The target was bacterial dihydrofolate reductase.

Target sequence: MIILVAAVAKNNVIGKENDLPWYLPEDLKRFKRLTTGKTVLMGRKTYDSIIRRLGKPLPNRKNVVVTRDANFKAPEGVEIYHSLDAALAKYGNEHLFVIGGGEIYRQTIDRADKLEITHVDQQIDGDAFFPEIDEKKWKKTEEEPHEGYTFVTYERN

Starting nanobody, numbered sequentially along the chain: QVKLEESGGGSVQTGGSLRLTCAASGRTSDISGTGWFRQAPGKEREFVSGIYSGGVPIGYADSVKGRFTISRDNAKNTVDLQMNSLKPEDTAIYYCAASDLEALTRSVKDFDYWGQGTQVTVSS

Backbone model:
Amino acid sequence: MIILVAAVAKNNVIGKENDLPWYLPEDLKRFKRLTTGKTVLMGRKTYDSIIRRLGKPLPNRKNVVVTRDANFKAPEGVEIYHSLDAALAKYGNEHLFVIGGGEIYRQTIDRADKLEITHVDQQIDGDAFFPEIDEKKWKKTEEEPHEGYTFVTYERN
Amino acid sequence: QVKLEESGGGSVQTGGSLRLTCAASGRTSDISGTGWFRQAPGKEREFVSGIYSGGVPIGYADSVKGRFTISRDNAKNTVDLQMNSLKPEDTAIYYCAASDLEALTRSVKDFDYWGQGTQVTVSS
Repeated sequence: MIILVAAVAKNNVIGKENDLPWYLPEDLKRFKRLTTGKTVLMGRKTYDSIIRRLGKPLPNRKNVVVTRDANFKAPEGVEIYHSLDAALAKYGNEHLFVIGGGEIYRQTIDRADKLEITHVDQQIDGDAFFPEIDEKKWKKTEEEPHEGYTFVTYERN
Repeated sequence: QVKLEESGGGSVQTGGSLRLTCAASGRTSDISGTGWFRQAPGKEREFVSGIYSGGVPIGYADSVKGRFTISRDNAKNTVDLQMNSLKPEDTAIYYCAASDLEALTRSVKDFDYWGQGTQVTVSS
């Protein structure tokens, strides 16, 4: 099961240079709760941002990084793939959480089984985007409103 | 549980310096970041500075940039705020705060653990 997890502004922005300009404490706690003990898949830029902040990979999760850089190095326990298809073939039958960035979301959304989206009620200037959620392919199955944002679960069909 | 204890507050004249220390104890291995906040009389608690456990600053409030420096000592589980060129408007209760969230903003809502605060008074 492939699950995309993202916080998305009204204008589809998901970030700007690893800056989080909105205040979503319940979303950060939800992210940790959803992904702890699971496998997370990310691009190089998302991984580098995590290392800058934490000094280590996301704890208590299998970290899978997709990059075209053949010389990319990571600590023991981090899985490196040079092809998204190879990573999805290995981990796609587990609960695999795709956590960004924009290019990885764009390449995985058509293969995903579920989207766990936080819709932020703001327009934010940014340079990374979440792909359009096609309402012909995706059905809302759960909504949890909060002040200024809503958690929405999307499932196929 | 995480417990936070601030020290180093006090009174100083304009242009003076103080160094605040936040000592963390308890289950500190889960802490991803530590921040300093301040609250002046009649005002809301505001972000001053913060630092991730990896050593990268979260940032500085515009009003303290160039005057305050945040640093951490992982061996001692302490975070320090060096405050130079102090002004009367820096007078406030300073609070240490910590978070186990893996992405942080400058919001008080990102921080679940708080110290009791230490008074800083800057006289003319």

All structures and binding effects described here were model predictions, not experimental findings.

## Mutant 1

After S32V/V56Y/E102L/K109W, the binder was predicted to lose affinity relative to the starting design. Binder E102 in CDR3 had formed a salt bridge with target R61 and a backbone hydrogen bond with R53. Leucine could not make that bridge, but the mutant had no reliable pose, and the other replacements may have mattered as much.

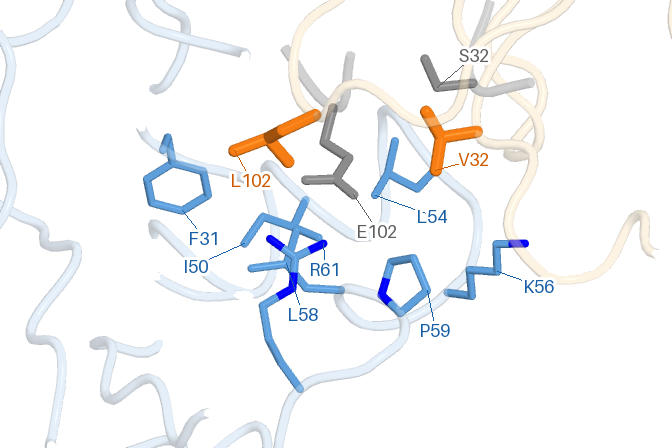
E102L and S32V near target L54, L58 and R61, with old side chains gray, new ones orange and target residues blue. Only one of the repeated predictions is pictured each time, with dashes for its possible hydrogen bonds; some don't hold up in repeat predictions, and the text doesn't count them.

## Mutant 2

For S32D/Y52W/E102D/D112T, the predicted binding outlook was negative, and the starting design remained the current lead. Binder Y52 had rested against target R53, while E102 and D112 had paired with target R61 and K29. Shortening one acid and removing the other may have weakened those pairings, though no trustworthy complex emerged to show it.

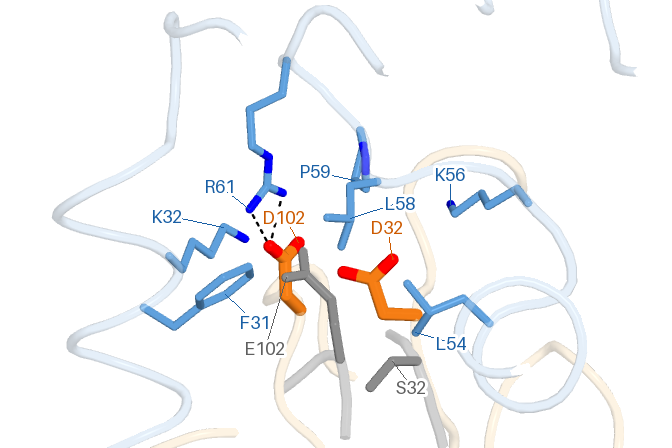
E102D and S32D near target L54, L58 and R61.

## Mutant 3

Computed binding strength for D100W was lower than for the current lead. In CDR3, D100 had held target K32 through a salt bridge and a backbone hydrogen bond. Tryptophan removed the charge and added bulk, and the binder could no longer be placed reliably. This lone replacement suggested that a small acid suited the lysine better.

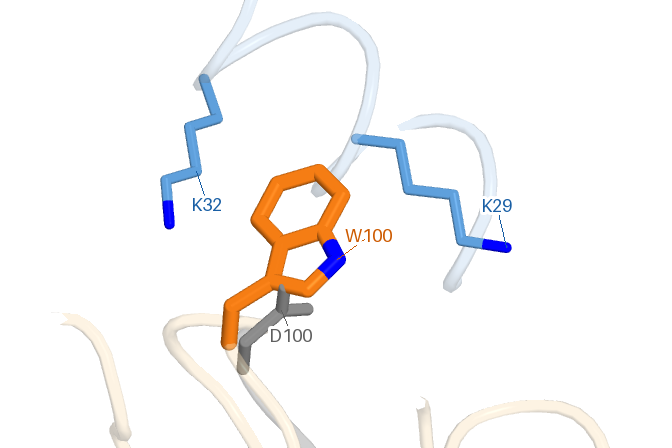
D100W near target K29 and K32.

## Mutant 4

D100W/L101V/R106Y/D110F was predicted to be a worse binder than the current lead. It again removed the acid facing target K32, and it shortened binder L101, which had lain against target L28 and K29. The pose was uncertain. Since D100W had been unfavorable alone, little could be learned about its companions.

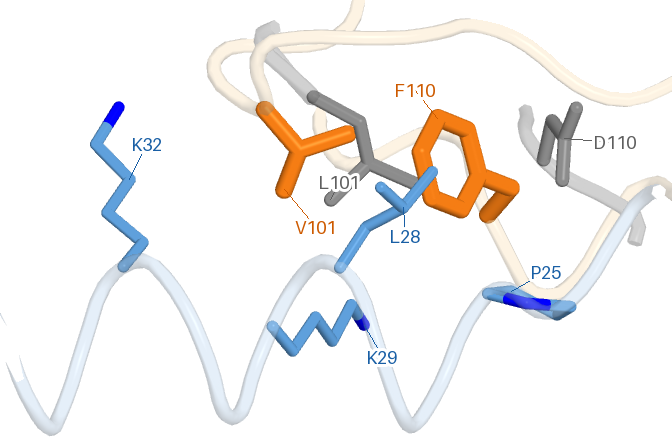
D110F and L101V near target P25, L28 and K29.

## Mutant 5

With Y52D/V56D/L101Y, modelled engagement with the target faded relative to the current lead. In CDR2, Y52 and V56 had leaned on target R53 and R52. Aspartates offered opposite charge but much less nonpolar surface for the arginine stems. That trade, or the larger ring at binder position 101, may explain why no dependable pose appeared.

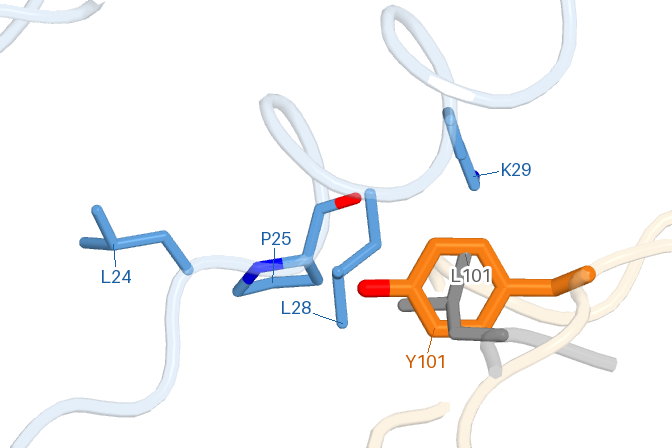
L101Y near target P25, L28 and K29.

## Mutant 6

After E102Y/A103I/K109W, the binder was predicted to gain affinity, and this mutant became the current lead. Binder Y102 gave up the glutamate's bonds to target R61 and R53 but nestled among L28, F31, I50, L54 and L58. Where alanine had only grazed the target, I103 reached L20, L28 and R53. W109 traded contact with target P25 for a backbone hydrogen bond with K29.

Elsewhere, binder I31 gained a backbone hydrogen bond with target K56 and S32 settled against L54, while D100 lost its backbone bond with K32. Fuller coverage of the hydrophobic surface plausibly helped, but no single replacement could be credited.

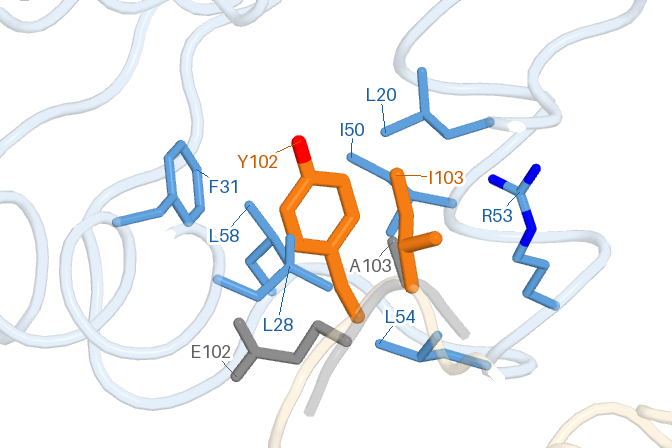
E102Y and A103I among target L20, L28, F31, L54 and L58.

## Mutant 7

The predicted outlook for I31A/S32G/S53E/G54A was strongly negative against the current lead. Binder S53 and G54 had hydrogen-bonded to the target backbone around R53 and L54, with I31 and S32 holding K56 and L54 nearby. Such close backbone pairing probably left little room for larger CDR2 side chains, although the mutant yielded no credible pose to inspect.

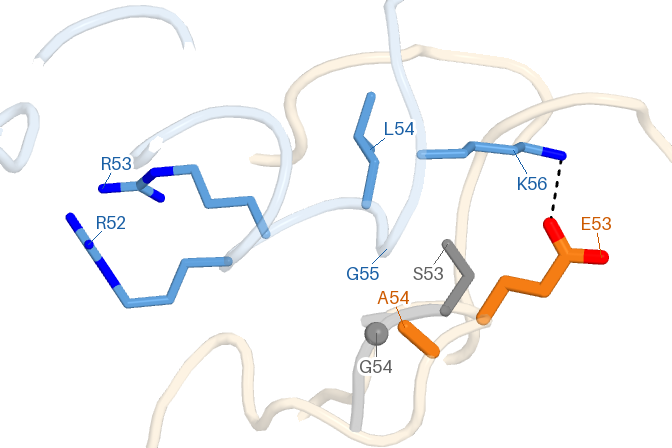
S53E and G54A near target R53, L54 and K56.

## Mutant 8

Predicted binding strength for D110T was far higher than for the current lead, so the replacement was carried forward. This CDR3 aspartate had only brushed target Y23, whereas threonine sat against P25. A small, neutral side chain with a methyl group probably suited the proline ring better than a carboxylate did. Contacts also shifted along the loop: binder I103 exchanged target L20 for Y23, and Y102 drew away from I50 and L54.

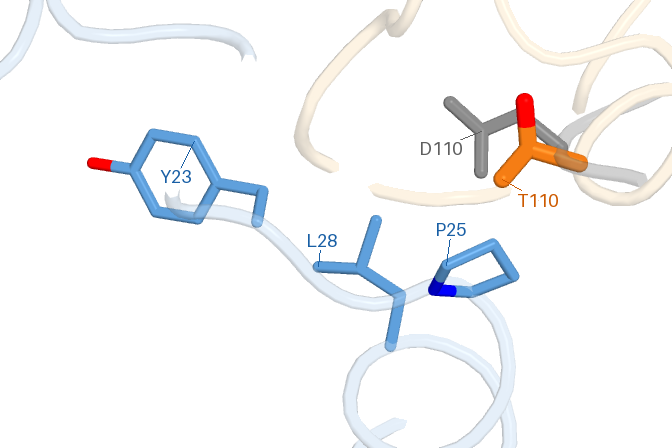
D110T near target Y23, P25 and L28.

## Mutant 9

Y52Q/S53R/G54E/W109Y was expected to bind far worse than the current lead. Binder Y52 had covered target R53 and L54, and S53 and G54 had bonded to the backbone there. Long polar side chains in place of the ring and its small neighbors may have disrupted that fit. The model found no convincing arrangement, leaving the part played by W109Y unknown.

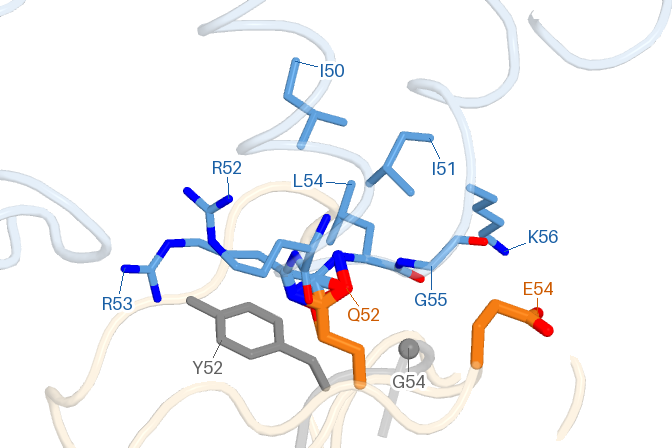
Y52Q and G54E near target R52, R53 and L54.

## Mutant 10

With S32T/I103Y/R106Y, predicted engagement remained about steady, and the current lead was kept. Binder T32 retained target L54 and added P59. Y103 retained L28 and R53 but lost Y23, which Y106 and T105 now contacted. Binder Y102 regained target I50 and bonded to R53 through the backbone, but left L28. The contacts had been rearranged without an evident net benefit.

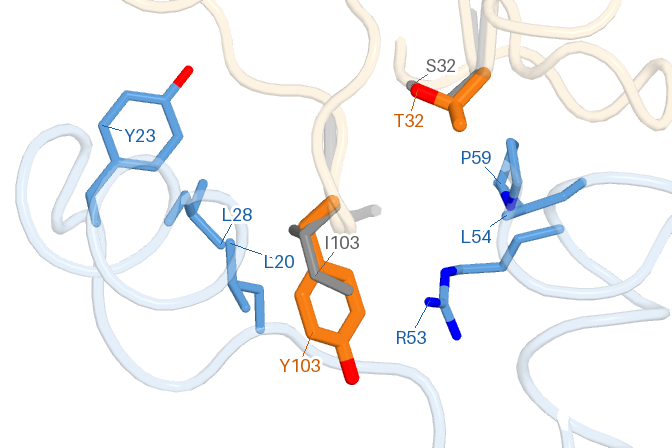
I103Y and S32T near target L28, R53, L54 and P59.

## Mutant 11

After S53D/Y102R/S107D/D112A, the binder showed a large predicted loss in affinity relative to the current lead. Binder Y102 had occupied the surface formed by target L28, F31 and L58. Arginine there would bring positive charge near target R53 and R61, a plausible penalty. However, S53D also altered a partner of the target backbone, and no pose was firm enough to interpret.

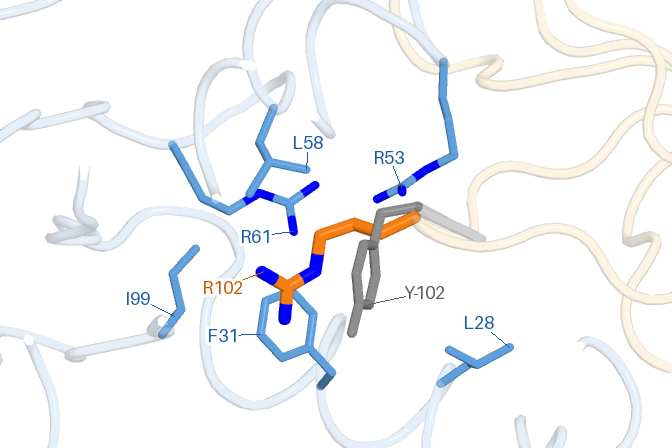
Y102R, laid onto the earlier design's pose, near target F31, R53, L58 and R61.

## Mutant 12

For L104A, the modelled binding outlook was negative compared with the current lead. This CDR3 leucine had made only glancing contact with target L20, and alanine made no lasting contact. That small difference did not explain the result. The leucine may have helped support the loop's shape.

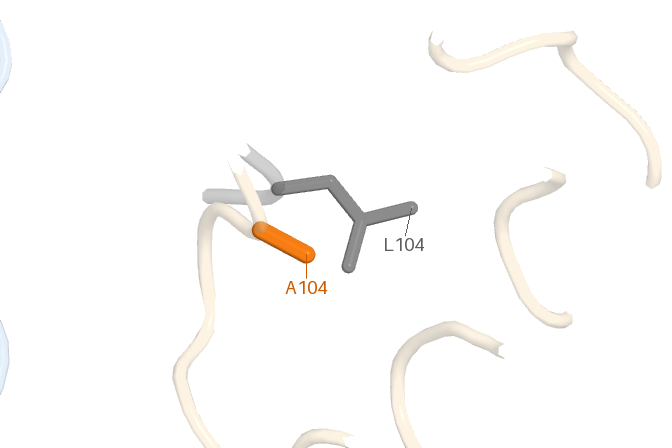
L104A, with no target residue close enough to be drawn.

## Mutant 13

Computed binding strength for S29N/S53G/I103D/T110R was far below that of the current lead, with no settled pose. Binder I103 had lain against target Y23, L28 and R53, and T110 against P25. Both largely nonpolar contacts were handed to charged residues, probably a poor match. S53G also removed the hydroxyl available to the backbone of target L54.

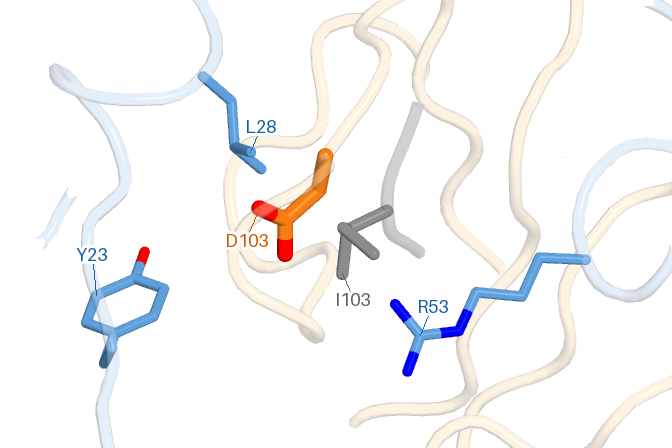
I103D near target Y23, L28 and R53.

## Mutant 14

S32D/D100N/L101G was predicted to be a much worse binder than the current lead. Asparagine could not keep the salt bridge to target K32, and glycine removed the side chain spanning target L28, K29 and K32. S32D placed a charge where serine had met target L54. Any of these could have contributed, and the complex was too uncertain to separate them.

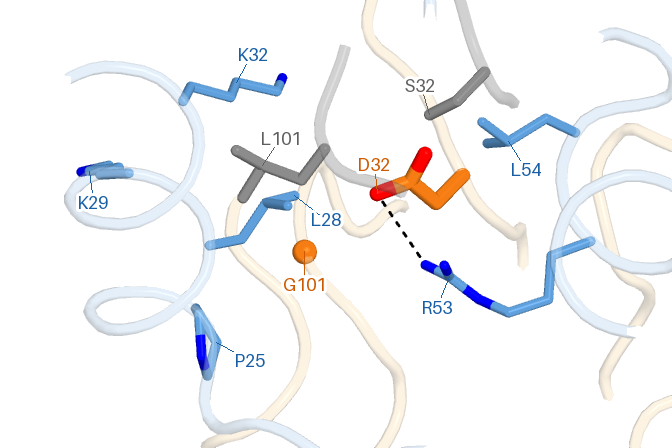
L101G and S32D near target L28, K29, K32 and L54.

## Mutant 15

With T28K/Y52Q/T110D, expected engagement fell sharply from the current lead, and the binder had no dependable placement. T110D reversed the favorable replacement beside target P25 and probably contributed. Y52Q also removed the ring covering target R53 and L54, while binder T28 had only skimmed target K56.

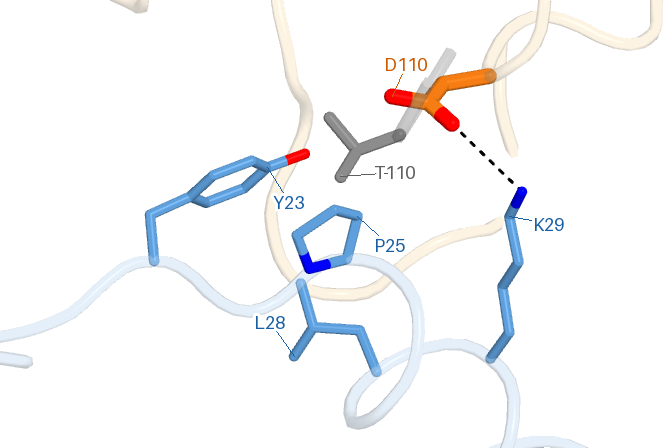
T110D near target Y23, P25 and L28.

## Mutant 16

After Y52F/S53G/G55R/T110K, predicted affinity was far lower than for the current lead. Phenylalanine kept the ring at binder position 52, but S53G removed a hydrogen-bonding side chain. The new arginine and lysine added positive charge near an already basic target surface. Repulsion was possible, though there was no reliable structure to support it.

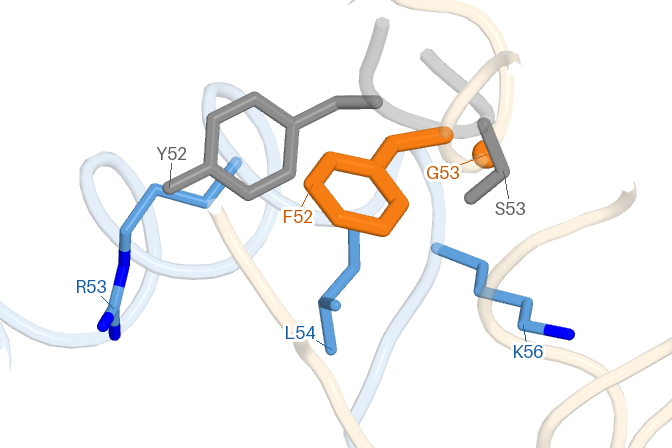
Y52F and S53G near target R53, L54 and K56.

## Mutant 17

The predicted outlook for Y102E/I103Y/W109E/D112E was positive, and this mutant became the current lead. The restored binder E102 lost target L28 but kept F31 and L58, adding a salt bridge and a backbone hydrogen bond with R53. Y103 covered target Y23, L28 and R53, as isoleucine had. E109 kept the backbone bond with K29 and also met P25. Binder residue 112 went from slight contact with target K32 to no persistent contact.

Added negative charge plausibly complemented this basic surface, although the replacements were not tested separately. The result also showed that a ring at position 102 was not essential.

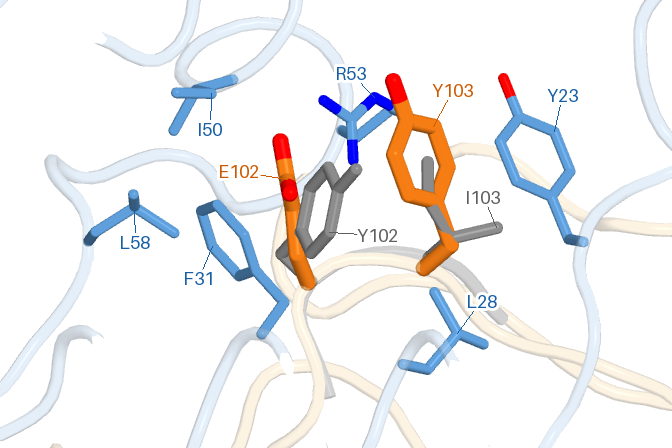
Y102E and I103Y near target Y23, L28, F31, R53 and L58.

## What the predictions favored

Mutant 17 was the best design overall, with a confidently modelled interface and far better predicted binding than the start. Its net replacements were A103Y/K109E/D110T/D112E.

Final sequence: QVKLEESGGGSVQTGGSLRLTCAASGRTSDISGTGWFRQAPGKEREFVSGIYSGGVPIGYADSVKGRFTISRDNAKNTVDLQMNSLKPEDTAIYYCAASDLEYLTRSVETFEYWGQGTQVTVSS

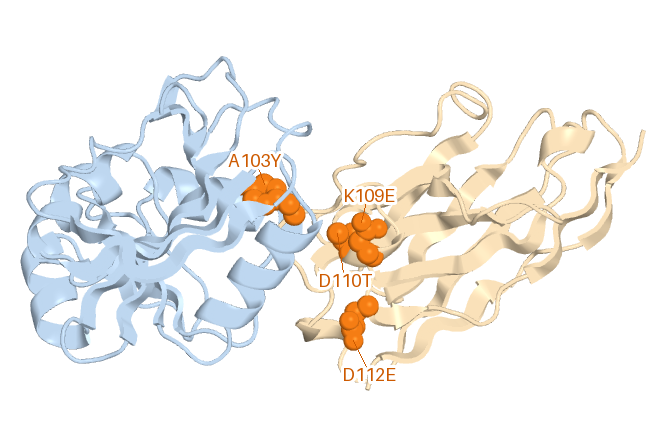
The final complex, with the target pale blue, the binder pale orange and side chains that differ from the start as orange spheres.

The predictions favored a CDR3 that combined nonpolar contact with well-placed acids. Binder D100 paired with target K32, and L101 lay across L28, K29 and K32. Position 102 accepted glutamate or tyrosine against target F31 and L58, while 103 suited isoleucine or tyrosine against Y23, L28 and R53. Position 109 bonded to target K29 through the backbone with either tryptophan or glutamate. The clearest single gain came from a small, neutral threonine at 110, beside target P25.

In CDR2, the favored designs kept Y52 against target R53 and L54, V56 against R52, and the small S53 and G54 against the target backbone. CDR1 added hydrogen bonds to target K56 and N60, with S32 resting on L54.

The best-supported things to avoid were tryptophan at binder position 100, alanine at 104 and aspartate at 110. Altering CDR2, shrinking L101, placing an acid at 103 or adding positive charge at 102 or 110 also accompanied predicted losses, though only in combination with other replacements.